Interviewer: The starting design is a nanobody against a PaaI family thioesterase from the Terrabacteria group.

Target: MISRGHYSPVFVTIGSTIHGGAIASLIDTAATVAAWSDNTVPENMRGTTVGLTVTYLAPAEGEDLRATARVLRRGRSLVYLDVEVQSVSGTSVARGLVTYKLG

Nanobody: EVQLVESGGGLVQPGGSLRLSCAASGYIFSILMMGWYRQAPGKGREFVAAILSDGSTVYADSVKGRFTISRDNSKNTVYLQMNSLRAEDTAVYYCAAILWGPEHYAYWGQGTQVTVSS

Predicted starting complex, target first:
Amino acid sequence: MISRGHYSPVFVTIGSTIHGGAIASLIDTAATVAAWSDNTVPENMRGTTVGLTVTYLAPAEGEDLRATARVLRRGRSLVYLDVEVQSVSGTSVARGLVTYKLG
Amino acid sequence: EVQLVESGGGLVQPGGSLRLSCAASGYIFSILMMGWYRQAPGKGREFVAAILSDGSTVYADSVKGRFTISRDNSKNTVYLQMNSLRAEDTAVYYCAAILWGPEHYAYWGQGTQVTVSS
Repeated sequence: MISRGHYSPVFVTIGSTIHGGAIASLIDTAATVAAWSDNTVPENMRGTTVGLTVTYLAPAEGEDLRATARVLRRGRSLVYLDVEVQSVSGTSVARGLVTYKLG
Repeated sequence: EVQLVESGGGLVQPGGSLRLSCAASGYIFSILMMGWYRQAPGKGREFVAAILSDGSTVYADSVKGRFTISRDNSKNTVYLQMNSLRAEDTAVYYCAAILWGPEHYAYWGQGTQVTVSS
């Protein structure tokens, strides 16, 4: 192993008819799960999304979507996440950048 | 208010199996995910596994293929089936529920001890 950091992607799926707001909700959910799915638990037991940016790349038509969240950086209380949304056939449907306050 | 009650911990030999249970009660409408964390002596809490309200699951790399999380929606109960247990799995296992809202808040159980004796 050459990398010093390791984390697992988080996958969340939604059904075949997709509104842009549902895609944003999928991104937010995947990021939230990834932020909490780590060895650090905040003393105050709280978290919230403080920033969400979505770029819609392709229409979502007739396929389930899968969001994959990756932690880019964990600061003292802020978690920075990148979320890719793909159709099950592999088309990139959207990309999100999320800033999550854990703590 | 959510209350979480864990059970199923105990002493087991390496290679053995245990099944943990966590029953949730109270205001469970807004639960985003339920899951398990563990804490070995002298260490912080470590994420183990979670199950989302839609049934999607997430696992720490250290337990993939050995542990399975599942849910019985009729009882608001989450299970952790732990197979192929190792000494490094020894810890207090805590059930957690993360709730949606203007802020997300984690509720925790009191923990159940799992000991894998070598």

Numbering each chain sequentially, without an antibody scheme, how does the binder sit?

Designer: Its CDR3 runs along the target's Met45, Arg46 and Gly47, making backbone hydrogen bonds. Side chains from all three CDRs lean on a target helix carrying Thr32, Val33 and Trp36, and the framework covers the loop that follows. Nothing here is measured: the structures are predictions, and each mutation's effect is inferred from a computed interface score. The best design so far serves as the reference.

Interviewer: What does the first step, His104→Asn in the binder's CDR3, do?

Designer: The histidine touches target Thr32 and hydrogen-bonds to target Gly47 and Tyr100. The mutant is superior by the score and becomes the reference. Asparagine keeps both bonds and touches target Trp36, so a smaller polar group may fit more comfortably.

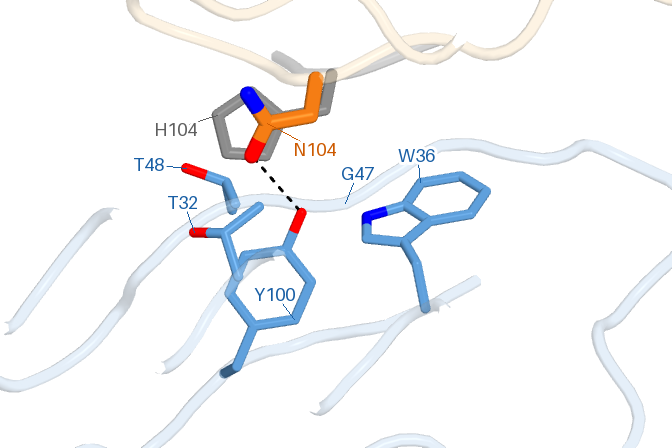
His104→Asn, with the old side chain gray, the new one orange, and target residues including Gly47 and Tyr100 blue. In every panel, a dashed line is a polar contact in that particular model; the text follows the consensus of the predictions, so the two can differ.

Interviewer: And Ile98→Gln with Asn104→Leu?

Designer: Both original residues touch target Trp36, and the asparagine holds those bonds. By the score, the pair is far inferior, and no reliable pose emerges. Losing either a hydrophobic contact or a polar side chain could be responsible.

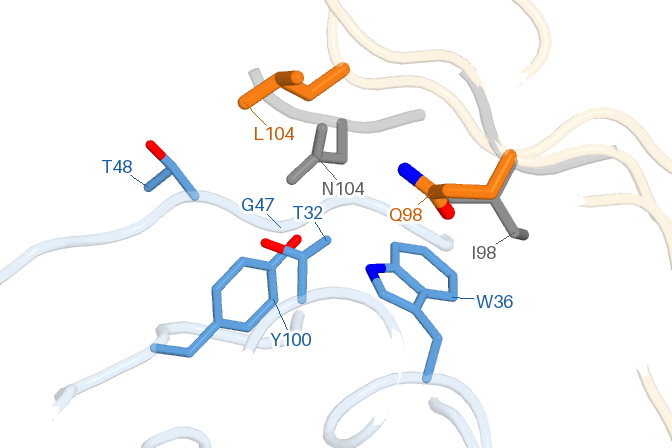
Ile98→Gln and Asn104→Leu, laid onto the earlier pose near target Trp36 and Tyr100.

Interviewer: What about Leu52→Phe and Ser53→Asp, in CDR2?

Designer: The leucine rests against target Val33, while the serine has no regular partner. This variant is also far inferior and cannot be placed with confidence. The ring may be too bulky, though the two effects aren't separated.

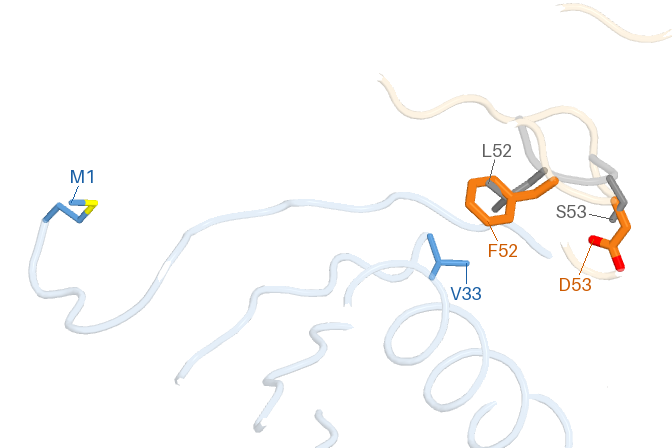
Leu52→Phe and Ser53→Asp, with target Met1 and Val33.

Interviewer: How does Asp54→Thr fare?

Designer: This CDR2 aspartate makes no lasting contact. The score is essentially unchanged, so the reference stays. Threonine finds no partner either, which probably explains it.

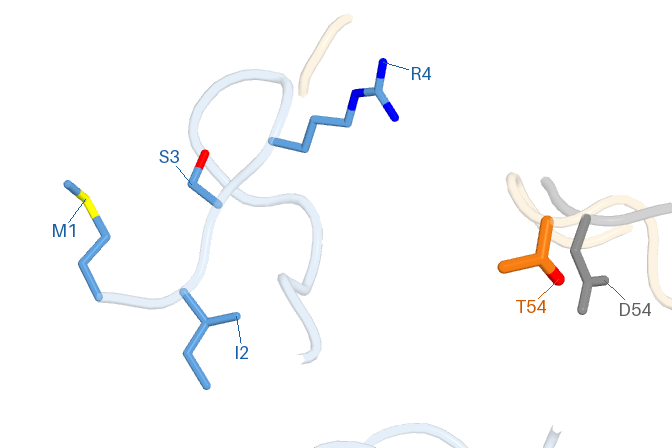
Asp54→Thr, with target Met1 through Arg4.

Interviewer: And Ala106→Ser, in CDR3?

Designer: The alanine touches target Trp36 and pairs its backbone with that of target Met45. The result is a tie, and the mutation isn't kept. Serine adds a hydrogen bond to that same target backbone, evidently too little to register here.

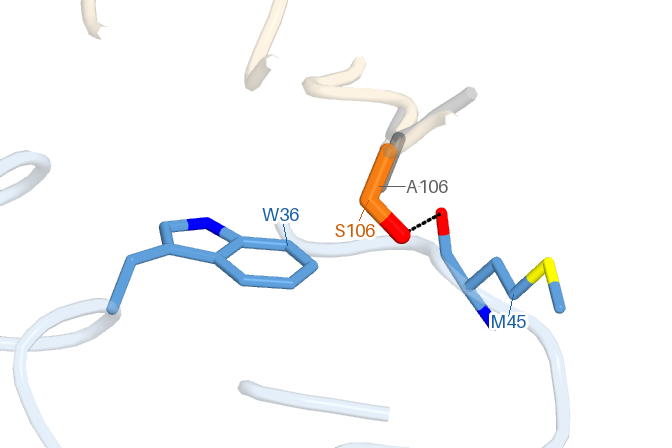
Ala106→Ser beside target Trp36 and Met45.

Interviewer: Suppose Ala106→Ser comes with Tyr105→Ile?

Designer: The tyrosine lies against target Arg46, next to the alanine's contacts. This pair is superior by the score, and both mutations carry forward. Isoleucine still meets the arginine, and serine again adds its bond. Since serine alone is neutral, the gain seems to need isoleucine, whose branched side chain may favor an extended backbone.

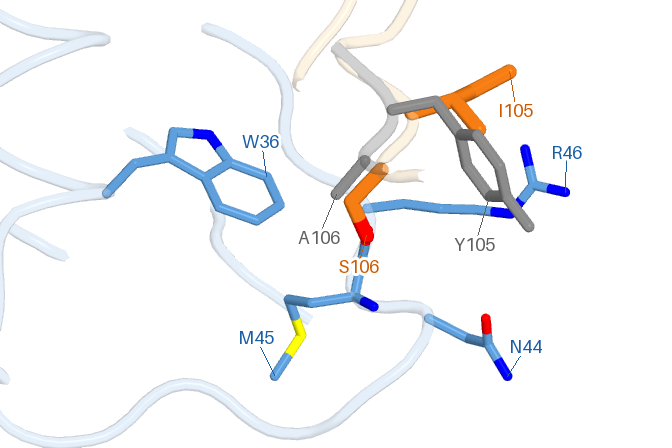
Tyr105→Ile and Ala106→Ser, with target Trp36, Met45 and Arg46.

Interviewer: What comes of Leu52→Gln, Glu103→Ser and Ser106→Thr?

Designer: The leucine touches target Val33, the glutamate forms a salt bridge with target Arg46, and the serine bonds to target Met45. The trio scores as far inferior, with no dependable pose. Removing the bridge is one plausible cause, but three contact sites change at once.

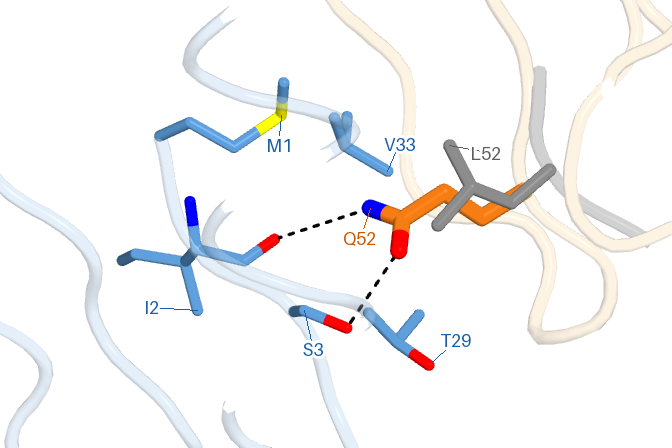
Leu52→Gln, with target residues including Thr29 and Val33.

Interviewer: And Leu32→Arg, Leu52→His and Ser106→Lys?

Designer: The leucines meet target Thr32 and Val33 respectively, and the serine sits by target Trp36 and Met45. By the score, this is inferior. The binder shifts: its new arginine reaches target Ser25, Asp28 and Thr29, but the histidine has no stable contact and the lysine lies close to target Arg46. Charge repulsion and lost packing may outweigh the new bonds.

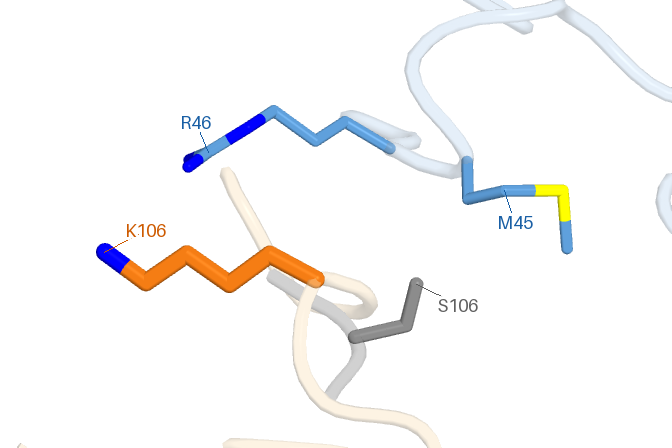
Ser106→Lys near target Met45 and Arg46, with the old binder laid onto the new pose.

Interviewer: What about Ser56→Asp with Trp100→Arg?

Designer: In the reference, neither residue touches the target consistently. The variant proves superior and takes over as reference. The new side chains make no steady contact either. Elsewhere, binder Leu32 and Phe47 gain contacts while binder Arg45 loses some, so the interface offers no clear explanation.

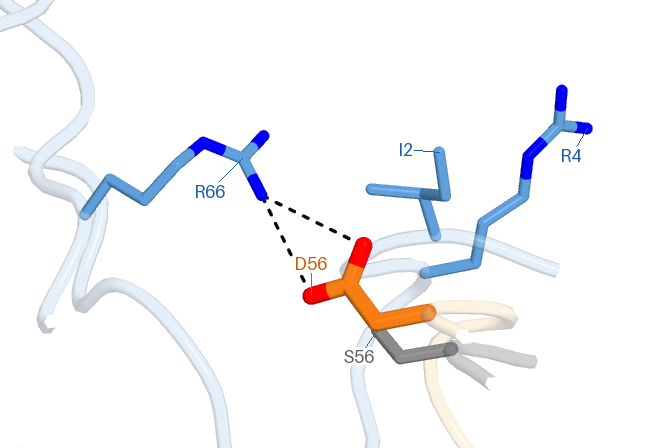
Ser56→Asp, with target Ile2, Arg4 and Arg66.

Interviewer: How do Leu52→Val and Asp54→Thr do together?

Designer: The leucine leans on target Val33, and the aspartate is free. The score stays about level, and neither is adopted. Valine preserves the contact and threonine only grazes target Val12 and Thr13, suggesting that a smaller aliphatic residue suffices at 52.

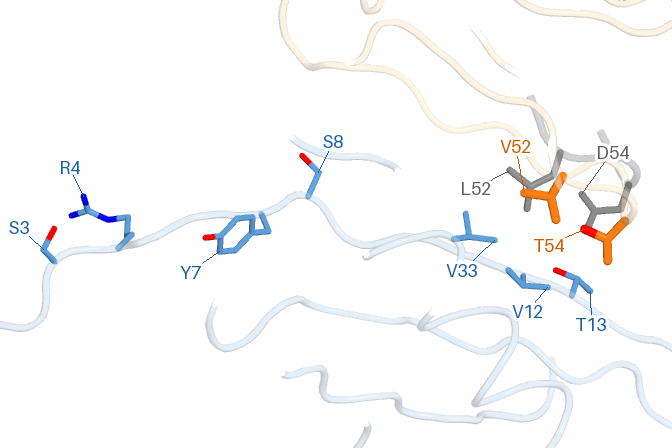
Leu52→Val and Asp54→Thr, with target Val12, Thr13 and Val33.

Interviewer: And Asp54→Ser with Ile105→Lys?

Designer: Only the isoleucine has a partner, target Arg46. The variant roughly matches the reference, which stands. Serine brushes target Thr13, and lysine lies along the arginine despite their like charges, perhaps using its hydrocarbon stem.

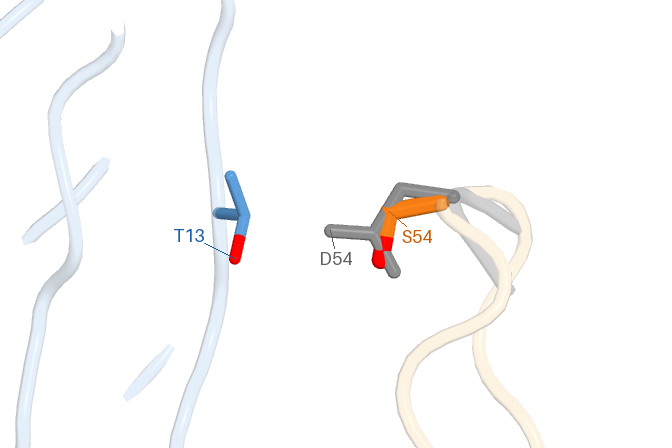
Asp54→Ser near target Thr13, with the old binder laid onto the new pose.

Interviewer: What happens with Leu52→Val and Asn104→Leu?

Designer: The leucine contacts target Val33, and the asparagine bonds to target Gly47 and Tyr100. This step is far inferior by the score. Valine keeps its contact, while the new leucine touches both of the asparagine's partners but bonds to neither. With valine tolerated earlier, those missing bonds are the likely cause.

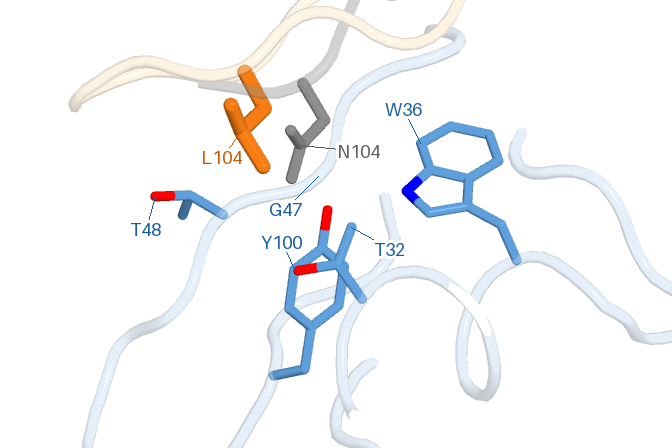
Asn104→Leu, with target residues including Gly47 and Tyr100.

Interviewer: And Leu32→Phe with Ile105→Gln?

Designer: The CDR1 leucine sits against target Thr32 and Val33, the isoleucine against target Arg46. The pair comes out inferior. Both replacements keep those partners, but binder Met33 loses target Trp36, and binder Phe47 loses its bond to target Asn39. Either mutation might be disturbing the wider fit.

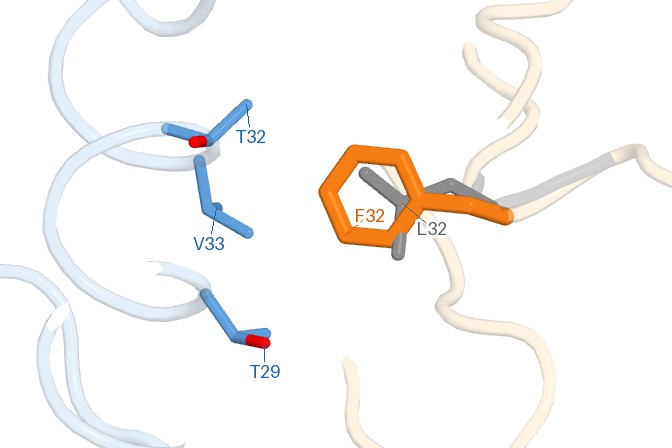
Leu32→Phe near target Thr29, Thr32 and Val33, with the old binder laid onto the new pose.

Interviewer: What about Met33→Val and Ser53→Asp?

Designer: The methionine spans target Val33 and Trp36, while the serine has no fixed contact. The score rates this far inferior. The pose moves, the new valine reaches only target Val33, and binder Leu32 loses its hold on the helix. Methionine's length may matter, though it isn't tested alone.

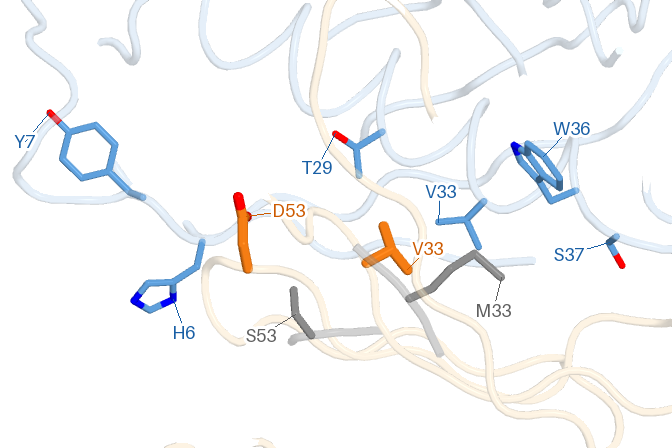
Met33→Val and Ser53→Asp, with target residues including Val33 and Trp36.

Interviewer: And Asn104→Val with Ser106→Lys?

Designer: These residues hydrogen-bond CDR3 to target Met45, Gly47 and Tyr100. Replacing them gives a far inferior design whose placement is uncertain. Valine has no polar group, and lysine could repel target Arg46, so both may contribute.

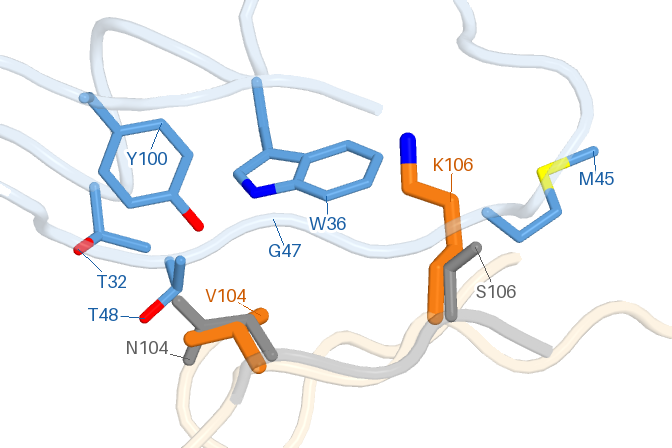
Asn104→Val and Ser106→Lys, with target Met45, Gly47 and Tyr100.

Interviewer: How about Asp54→Asn, Ile105→Tyr and Ser106→Ala?

Designer: The aspartate is unengaged, the isoleucine touches target Arg46, and the serine meets target Trp36 and Met45. The outcome is inferior by the score. Asparagine stays free and tyrosine keeps the arginine contact, but alanine lacks serine's extra bond. Undoing the earlier gain at 105 and 106 probably accounts for it.

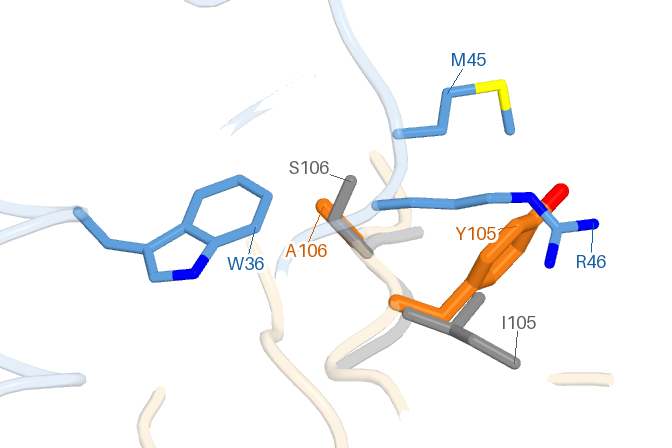
Ile105→Tyr and Ser106→Ala, with target Trp36, Met45 and Arg46.

Interviewer: And Leu52→Arg, Ile98→Leu and Arg100→Gly?

Designer: The leucine covers target Val33 and the isoleucine target Trp36, while the arginine has no steady partner. This combination is far inferior and yields no trustworthy pose. A long, charged residue at 52 may suit the hydrophobic patch poorly, but the other mutations could share the blame.

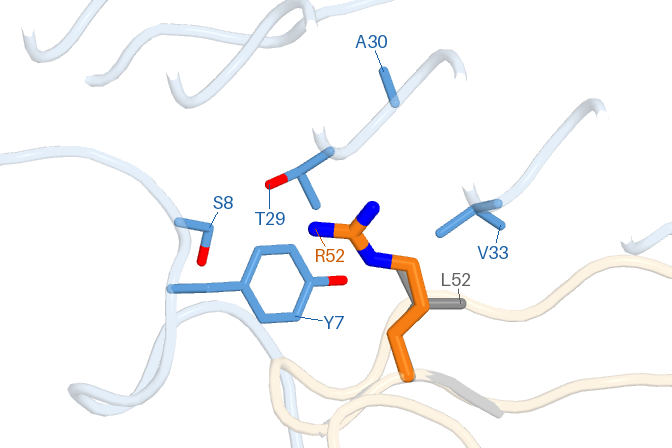
Leu52→Arg, laid onto the earlier pose near target Thr29, Ala30 and Val33.

Interviewer: What does Leu32→Met do by itself?

Designer: The leucine nestles against target Thr32 and Val33. Methionine is far inferior by the score, and the binder's position becomes uncertain. As both are hydrophobic, leucine's compact, branched shape seems to matter.

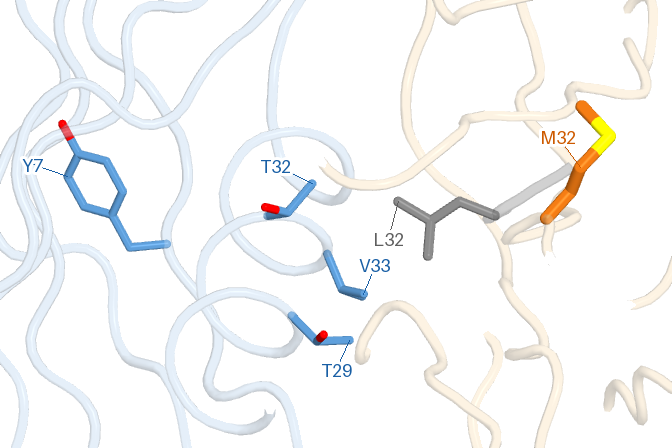
Leu32→Met, with target Thr29, Thr32 and Val33.

Interviewer: And Leu52→Val, Ser53→Asp and Asp54→Thr together?

Designer: Of the three, only the leucine has a steady contact, with target Val33. The variant is superior by the score and becomes the reference. Valine keeps that contact, its two neighbors remain free, and binder Arg100 gains a hydrogen bond to target Thr29. The other two mutations tie without Ser53→Asp, so it makes the difference in this setting, perhaps by adjusting loop shape. It also appears in two far inferior variants, so its benefit may depend on its company.

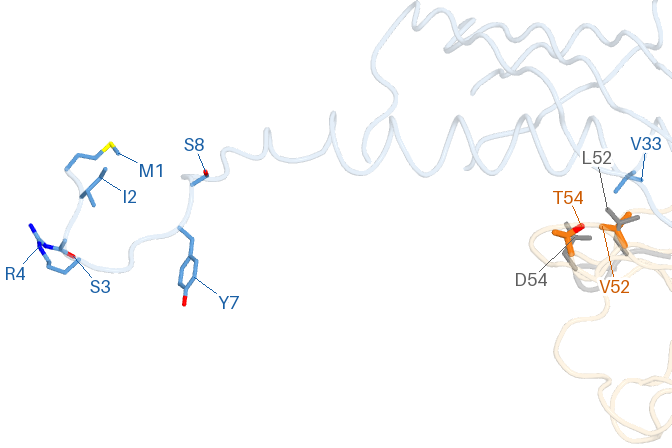
Leu52→Val and Asp54→Thr, with target residues including Tyr7, Ser8 and Val33.

Interviewer: Which design is best overall?

Designer: That one. It is far superior to the start by the score, with a confidently predicted interface. It carries Leu52→Val, Ser53→Asp, Asp54→Thr, Ser56→Asp, Trp100→Arg, His104→Asn, Tyr105→Ile and Ala106→Ser.

Final sequence: EVQLVESGGGLVQPGGSLRLSCAASGYIFSILMMGWYRQAPGKGREFVAAIVDTGDTVYADSVKGRFTISRDNSKNTVYLQMNSLRAEDTAVYYCAAILRGPENISYWGQGTQVTVSS

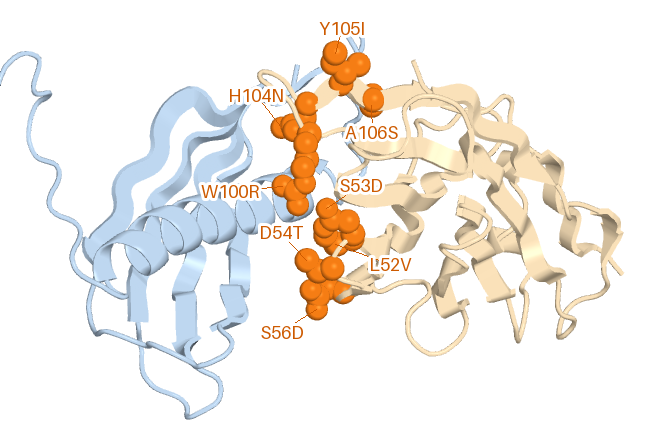
The final complex, with the target pale blue, the binder pale orange, and side chains that differ from the start as orange spheres.

Interviewer: So what does this target want from a binder?

Designer: The predictions favor a CDR3 hydrogen-bonded along target Met45 to Gly47. That means a compact polar asparagine at 104 to reach target Tyr100, and isoleucine at 105 paired with a small serine at 106. Binder Glu103 supplies the salt bridge to target Arg46.

Against the helix, they favor closely fitted hydrophobic side chains: leucine at 32, methionine at 33, valine or leucine at 52, and isoleucine at 98. The framework's Tyr37, Phe47 and Trp108 cover the adjoining loop, though no step tests them. Binder Asp53, Asp56 and Arg100 are favored in combination, for less certain reasons.

They disfavor hydrophobic replacements at 104, lysine at 106, bulky or polar residues at 52, and even a conservative swap to methionine at 32. Apart from that last case, these warnings come from combined mutations, so the blame on any single residue remains an inference.